Biochemist: This site on a RidA family protein from Comamonadaceae mixes greasy side chains with charged and polar ones, mostly on helices. How does a binder cover the former without stranding the latter? Here are the target and the starting design, a 94-residue minibinder.

Target: MFVSGATAGTAAPYDTAQQTRIVFDKILARLAEHGATRDDIRKLTVFLTDIREYALFSEVRNQLFADSPAPPASSAVEARLGSASVRVEIEAIAVRLGG

Starting binder: SRLRRRRRRARRLRLIERFLRVVRRRLEEAGGDEELERRLYLAKSQLLAMRGSLRAGSDALFEDWAKSLRKSIEKIKDREIREEFMRLYREVVQ

The predicted pose of the binder on its target:
């Protein structure tokens, strides 16, 4: 299952950490539509308008997955995103293990 | 105080575990009600995020995830489940 890139939206006044939290909330809601949870995420691909802000993204990720037995792999790259206010975009790959 | 905050965190972690057990039980009982199942999976993820935030020591992220969980509970159509989850939620955030 692939969650296409999610952002906090073009009118958001939020910094990179706040945007990351909002993006994860959207990803979790999308996963739930398919019966998946945080623990099913295997890969995150992260686009930051400023890679120097990586820690703002990674602190939120680390807290979200702090007690996960198998946290996802992450890659982060710098990219120009579709709006001046967007600081982060995250794509997720999740796998539900059918048992 | 620091002791009071540690006791509250420990209590909150125990209550989240109880809430997660209730969510898992309700998922087993949902019987193919897809809308309810979607609500339950989202609540599970939000509870896991709250637990992770407490274990990482972030009260701010815990509060943000808790607000999201409350909104998700309010959308549960089954009155018995919604009221049960709201009672559990209130104990956790107290």
């Amino acid at each position: 299952m692939f969650v296409s890139g999610a952002t906090a939206g073009t009118a958001a006044p939020y910094d990179t950490a706040q945007q990351t939290r909002i993006v994860f909330d959207k990803i979790l809601a999308r996963l739930a539509e398919h019966g998946a949870t945080r623990d099913d995420i295997r890969k995150l691909t992260v686009f930051l308008t400023d890679i120097r802000e990586y820690a703002l993204f990674s602190e939120v990720r680390n807290q979200l997955f702090a007690d996960s037995p198998a946290p996802p792999a992450s890659s982060a790259v710098e990219a120009r995103l579709g709006s001046a206010s967007v600081r982060v975009e995250i794509e997720a790959i999740a796998v539900r293990l059918g048992g | 105080s620091r002791l009071r905050r540690r006791r509250r965190r420990a209590r909150r972690l125990r209550l989240i575990e109880r809430f997660l057990r209730v969510v898992r039980r309700r998922l087993e009982e949902a019987g193919g009600d897809e809308e309810l199942e979607r609500r339950l999976y989202l609540a599970k993820s939000q509870l896991l995020a709250m637990r992770g935030s407490l274990r990482a020591g972030s009260d701010a992220l815990f509060e943000d995830w808790a607000k999201s969980l409350r909104k998700s509970i309010e959308k549960i159509k089954d009155r018995e489940i919604r009221e049960e989850f709201m009672r559990l939620y209130r104990e956790v955030v107290q």

Structural biologist: That depends on what each binder side chain faces. Every structure here is a computed model, and every binding outcome is a prediction drawn from such models. Each mutant is compared with the template, the best design up to that point.

Biochemist: Take p.Leu61Ser, in the binder's third helix. What does the leucine touch, and how does the mutant fare?

Structural biologist: Leu61 lies against target Arg21 and Gln63. The mutant is expected to be a stronger binder and becomes the template. Ser61 hydrogen-bonds to target Gln63, and binder Ser53 gains a backbone-to-backbone bond with the same residue. A small hydroxyl probably suits these polar neighbors better than a bulky hydrocarbon.

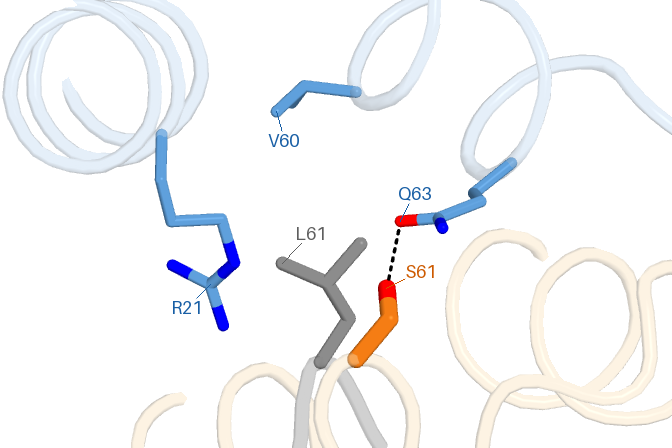
The p.Leu61Ser site, with the old side chain in gray, the new one in orange, and target Arg21, Val60 and Gln63 in blue. Each close-up shows one of several predicted models, with close polar atoms joined by dashes; the text counts only contacts that most of the models share.

Biochemist: What about p.Ala49Val, in the second helix?

Structural biologist: Ala49 only grazes target Arg38, Gln63 and Leu64. Predicted affinity is far lower with valine, and the mutant settles into no reliable binding position. Light contact need not mean spare room: two extra methyl groups may hold the helix off the target.

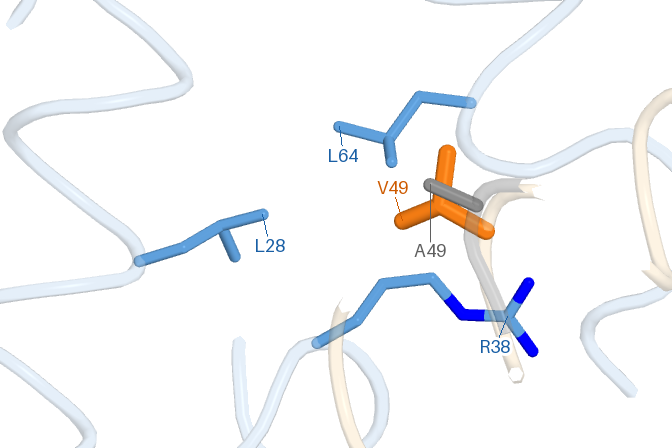
The p.Ala49Val replacement laid onto the template's pose, with target Leu28, Arg38 and Leu64.

Biochemist: And p.Tyr41Thr, earlier in that helix?

Structural biologist: The tyrosine covers target Ala32 and Gly35. This mutant scores far below the template in the predictions. Threonine keeps both contacts and adds target Ala36. Binder Ser53 loses its backbone bond to target Gln63, while binder Asp64 trades a backbone hydrogen bond to target Arg21 for a salt bridge. The local contacts don't explain the drop, though threonine's branching next to the backbone may sit poorly in this helix.

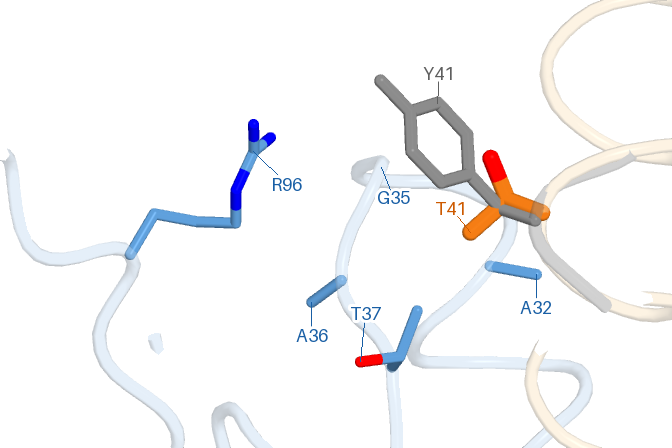
The p.Tyr41Thr site with target Ala32, Gly35, Ala36, Thr37 and Arg96.

Biochemist: How does p.Leu48Gln do?

Structural biologist: Leu48 rests against target Arg38 and makes a backbone hydrogen bond to it. With glutamine, predicted affinity is much lower. Gln48 still touches target Arg38 and hydrogen-bonds to target Asp39, but the backbone bond is gone. Leucine probably fits the hydrocarbon stem of that arginine in a way a new polar contact cannot replace.

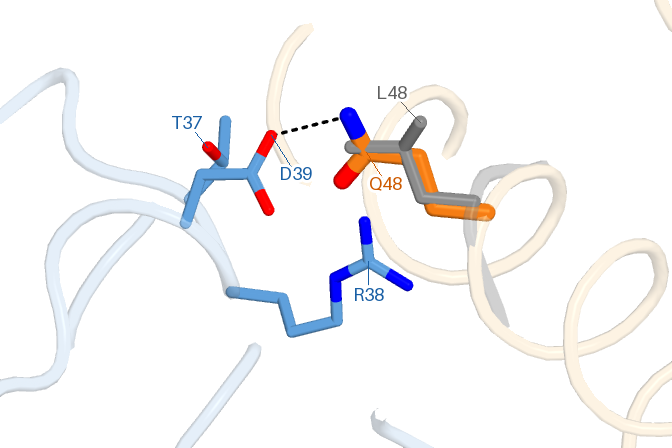
The p.Leu48Gln site with target Thr37, Arg38 and Asp39.

Biochemist: Now a pair, p.Arg55Lys/p.Asp64Phe.

Structural biologist: In the template, binder Arg55 touches target Asp67, and binder Asp64 has its backbone bond to target Arg21. The double mutant is predicted to score above the template, so both replacements carry forward. Lys55 forms a salt bridge with target Asp67, and Phe64 spreads over target Arg21, Ile22 and Asp25. Binder Ser58 and Ser61 gain hydrogen bonds to target Gln63 and Arg21, respectively, while binder Trp65 loses touch with target Leu64. The ring plausibly buries more nonpolar surface, but the credit cannot be divided between two simultaneous changes.

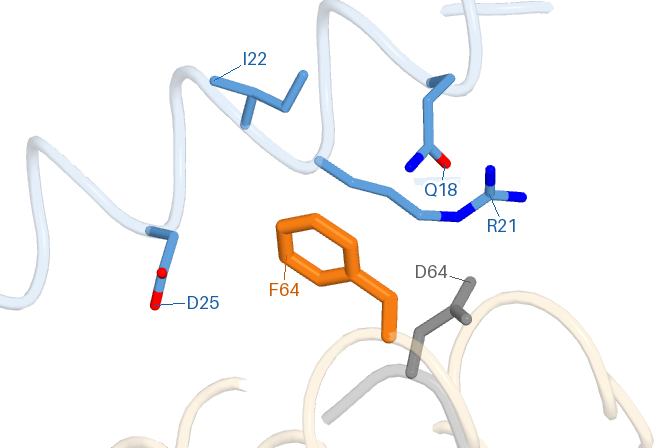
The p.Asp64Phe replacement with target Gln18, Arg21, Ile22 and Asp25.

Biochemist: Next door, what comes of p.Trp65Phe?

Structural biologist: Trp65 leans on target Arg21. Predicted affinity is about the same, and the template stays. Phe65 meets target Asp25 and Leu64 instead, so the smaller ring seems to find comparable packing elsewhere.

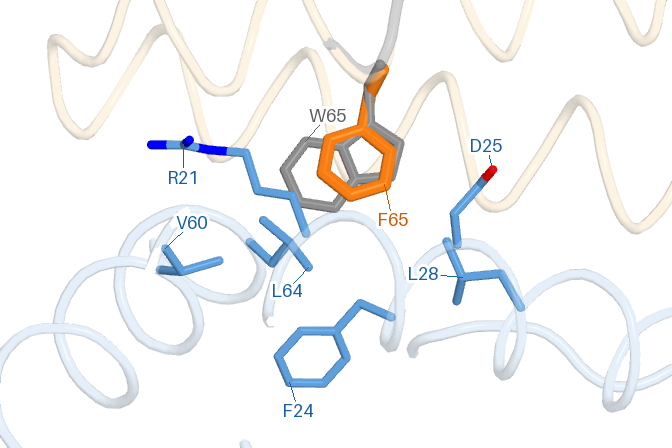
The p.Trp65Phe site with target Arg21, Phe24, Asp25, Leu28, Val60 and Leu64.

Biochemist: And p.Ala56Met, at the end of the second helix?

Structural biologist: Ala56 touches target Gln63. The mutant scores level with the template in the predictions, so it is not kept. Methionine reaches target Asn62 and Ala66 as well, but binder Ser58 loses its hydrogen bond to target Gln63. Gain and loss may cancel.

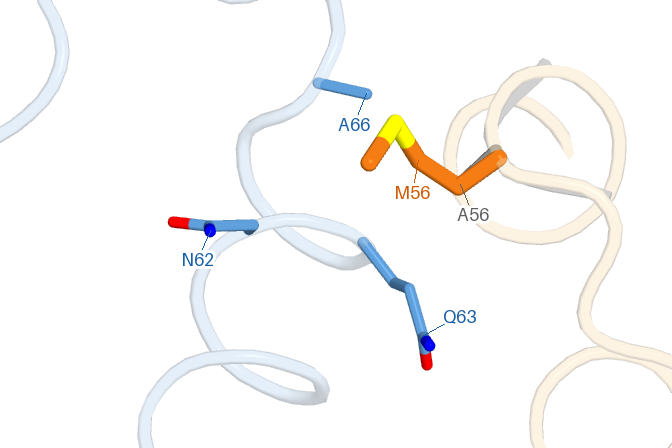
The p.Ala56Met site with target Asn62, Gln63 and Ala66.

Biochemist: What about p.Ala56Glu in the same place?

Structural biologist: Starting again from alanine against target Gln63, predicted affinity hardly moves, and alanine stays. Glu56 touches target Gln63 and Ala66, and the binder's Ser58 bond is again lost. Since greasy and charged side chains do equally well, this position probably lies at the solvent-exposed rim.

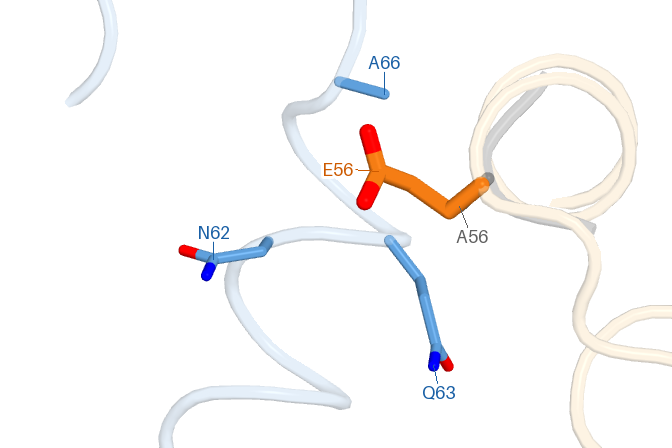
The p.Ala56Glu site with target Asn62, Gln63 and Ala66.

Biochemist: In the binder's adjoining loop, how does p.Ser58Ile fare?

Structural biologist: Ser58 nestles against target Gln63 and hydrogen-bonds to it. The mutant is expected to be a much weaker binder. Isoleucine keeps the contact without the bond, while binder Ala56 loses its packing with target Gln63, and binder Arg51 with target Asp67. The alanine replacements shed that same bond harmlessly, so the likelier trouble is branched bulk displacing the neighbors.

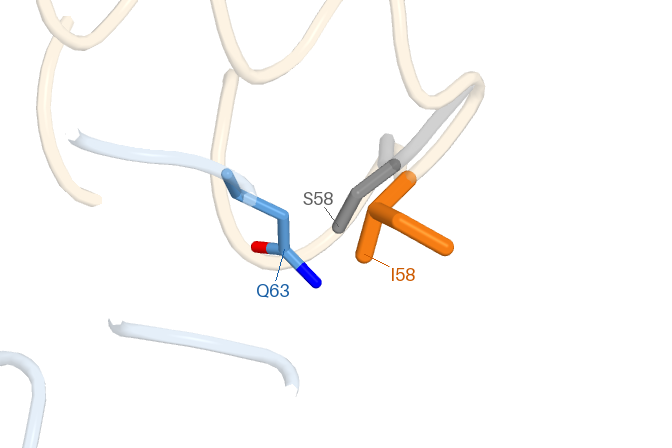
The p.Ser58Ile site with target Gln63.

Biochemist: Back in the second helix, consider p.Ser45Leu.

Structural biologist: Ser45 sits against target Leu28 and hydrogen-bonds to the backbone of target Arg38. Predicted affinity falls steeply, and no dependable complex emerges. Leucine might seem a natural partner for target Leu28, but it cannot make that bond and is probably too large for a spot so near the target's main chain.

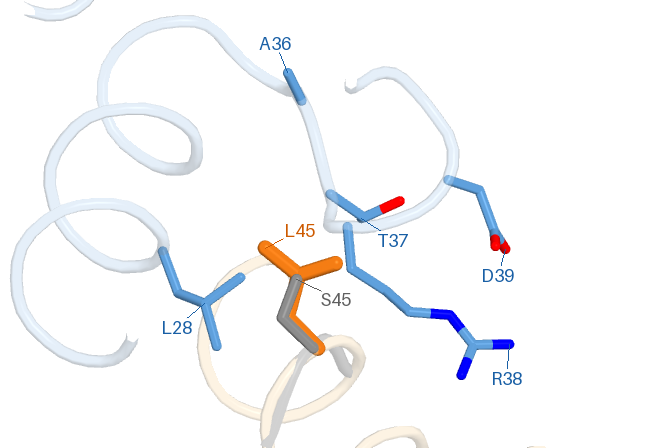
The p.Ser45Leu replacement laid onto the template's pose, with target Leu28, Ala36, Thr37, Arg38 and Asp39.

Biochemist: What happens with p.Tyr41Ser?

Structural biologist: The tyrosine still covers target Ala32 and Gly35. Predicted affinity is essentially unchanged, and the template stands. Serine keeps both contacts, although binder Lys44 leaves target Thr37 and binder Ser58 loses its bond to target Gln63. The ring therefore looks dispensable. That points to branching as threonine's problem, with the caveat that it appears in an earlier template.

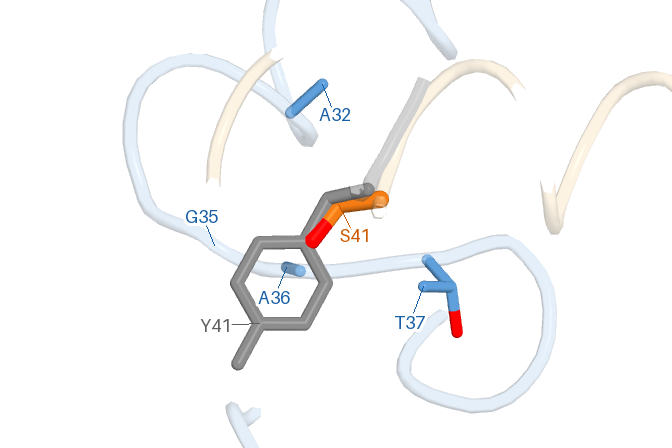
The p.Tyr41Ser site with target Ala32, Gly35, Ala36 and Thr37.

Biochemist: And the charge reversal p.Glu34Lys, near the start of the second helix?

Structural biologist: Glu34 makes no lasting contact with the target. The mutant is expected to be a stronger binder and takes over as the template. Lys34 makes no lasting contact either, so direct interactions offer no explanation. Longer-range attraction to acidic residues such as target Glu33 is possible, as is an effect on the binder's own helix.

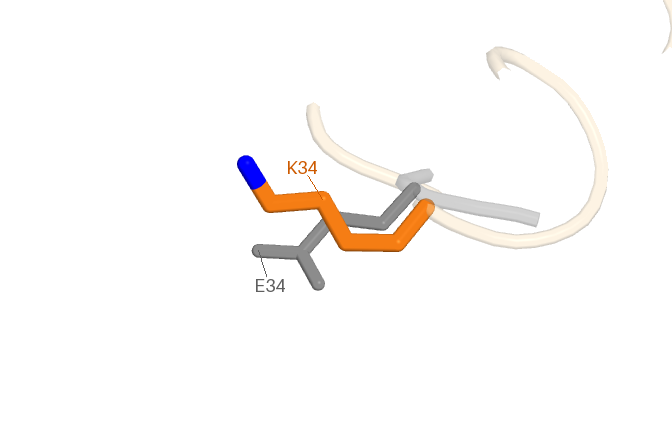
The p.Glu34Lys site, with no target residue close enough to be drawn.

Biochemist: In the loop again, what does p.Ser58Pro do?

Structural biologist: Ser58 still touches and hydrogen-bonds to target Gln63. In the predictions the mutant scores on a par with the template, so serine stays. Proline has no steady hold on the target. Binder Ser53 regains its backbone bond to target Gln63, while binder Gln46 loses a hydrogen bond to target Asp25. Compact proline may suit the loop where isoleucine crowds it, and the serine's bond again looks optional.

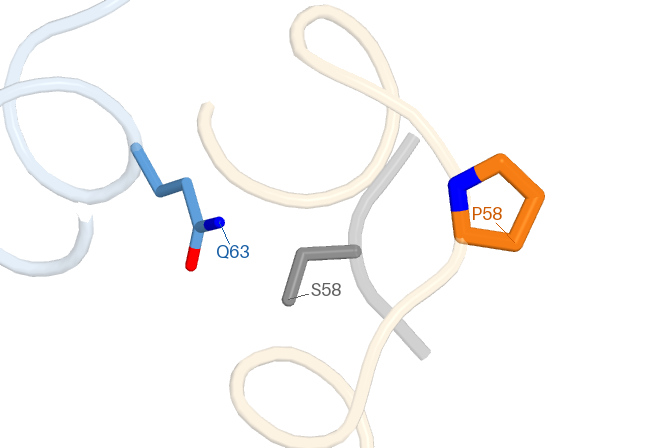
The p.Ser58Pro site with target Gln63.

Biochemist: How about p.Phe64Gln?

Structural biologist: Phe64 lies across target Arg21, Ile22 and Asp25. Predicted affinity is far lower with glutamine. Gln64 touches and hydrogen-bonds to target Arg21 but gives up the other two residues, and binder Ser58 loses its bond to target Gln63. Because only this position changes, it suggests that the ring's broad coverage matters, though it says nothing about what binder Lys55 contributes.

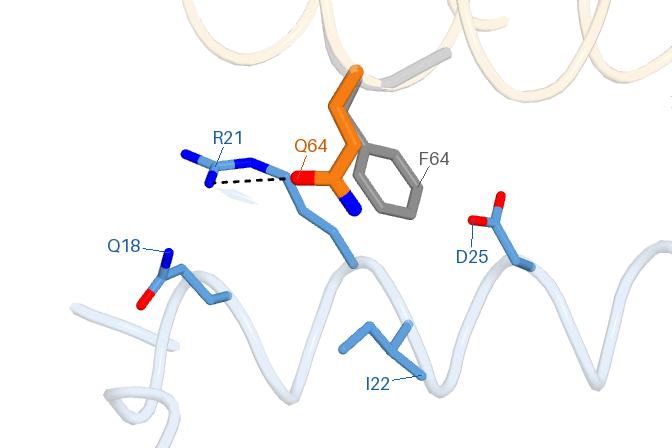
The p.Phe64Gln site with target Gln18, Arg21, Ile22 and Asp25.

Biochemist: One helical turn along, what about p.Ser68Val?

Structural biologist: In this template, Ser68 hydrogen-bonds to target Asp25. The mutant is expected to be a far weaker binder, and the model cannot place it with confidence. Valine presumably takes a partner away from the carboxylate and pushes methyl groups against its charge.

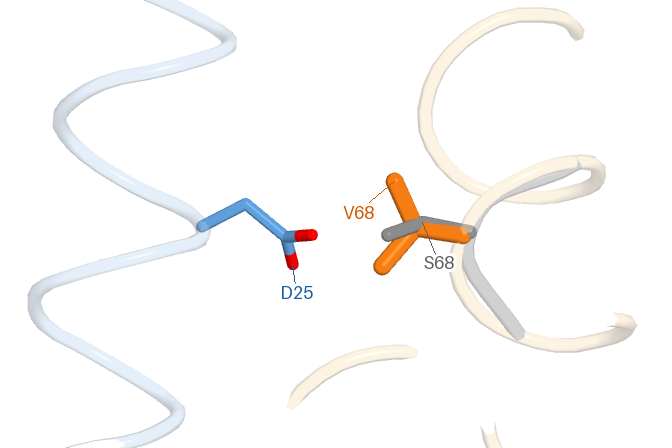
The p.Ser68Val replacement laid onto the template's pose, with target Asp25.

Biochemist: And p.Leu48Arg?

Structural biologist: Leu48 retains its packing and backbone bond with target Arg38. The mutant is predicted to score far below the template. Arg48 forms a salt bridge with target Asp39 but brings positive charge close to target Arg38. The backbone bond disappears, along with the bond from binder Ser45 to target Arg38 and the contact between binder Lys44 and target Thr37. Repulsion may contribute, but neutral glutamine also does badly, so losing leucine's nonpolar fit is the likelier common cause.

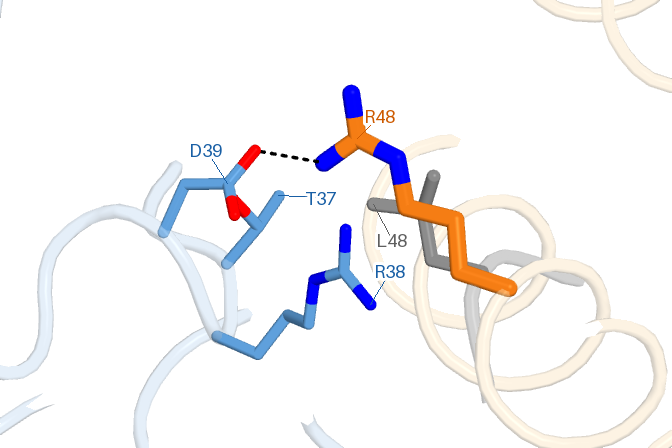
The p.Leu48Arg site with target Thr37, Arg38 and Asp39.

Biochemist: Which design comes out best overall?

Structural biologist: The one carrying p.Glu34Lys/p.Arg55Lys/p.Leu61Ser/p.Asp64Phe. Its predicted affinity is far higher than the starting design's, and its interface is modeled with confidence.

Final binder: SRLRRRRRRARRLRLIERFLRVVRRRLEEAGGDKELERRLYLAKSQLLAMRGSLKAGSDASFEFWAKSLRKSIEKIKDREIREEFMRLYREVVQ

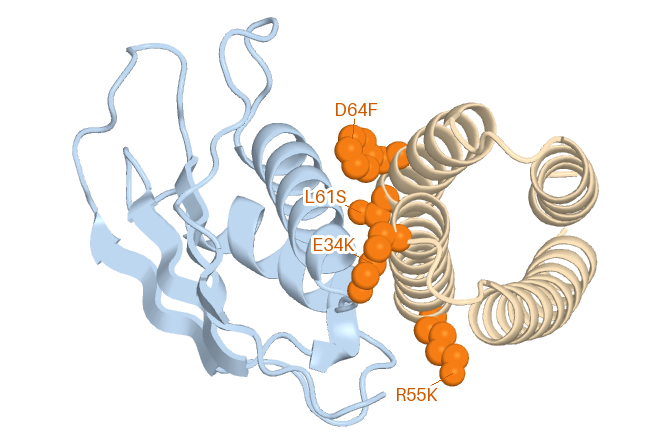
The whole final complex, with the target in pale blue, the binder in pale orange, and side chains that differ from the start as orange spheres.

Biochemist: So what does this target want from a binder?

Structural biologist: Along the binder's second helix, the predictions favor a close fit around target Leu28 and Arg38: serine at 45 to bond with the target's backbone, a small alanine at 49, and nonpolar leucine at 48. On the third helix, they favor phenylalanine at 64 over target Arg21, Ile22 and Asp25, flanked by small hydroxyls, with Ser61 bonding to target Arg21 and Gln63, and Ser68 to target Asp25. Lysine is preferred to glutamate at binder position 34, for uncertain reasons. Basic side chains at 51 and 55 face target Asp67, though their separate worth is untested.

There is latitude at binder position 56, between tryptophan and phenylalanine at 65, between tyrosine and serine at 41, and between serine and proline at 58. The predictions argue against added bulk at 45 and 49, against side chains that branch next to the backbone at 41, 58 and 68, and against trading nonpolar packing at 48 or 64 for a new hydrogen bond or salt bridge.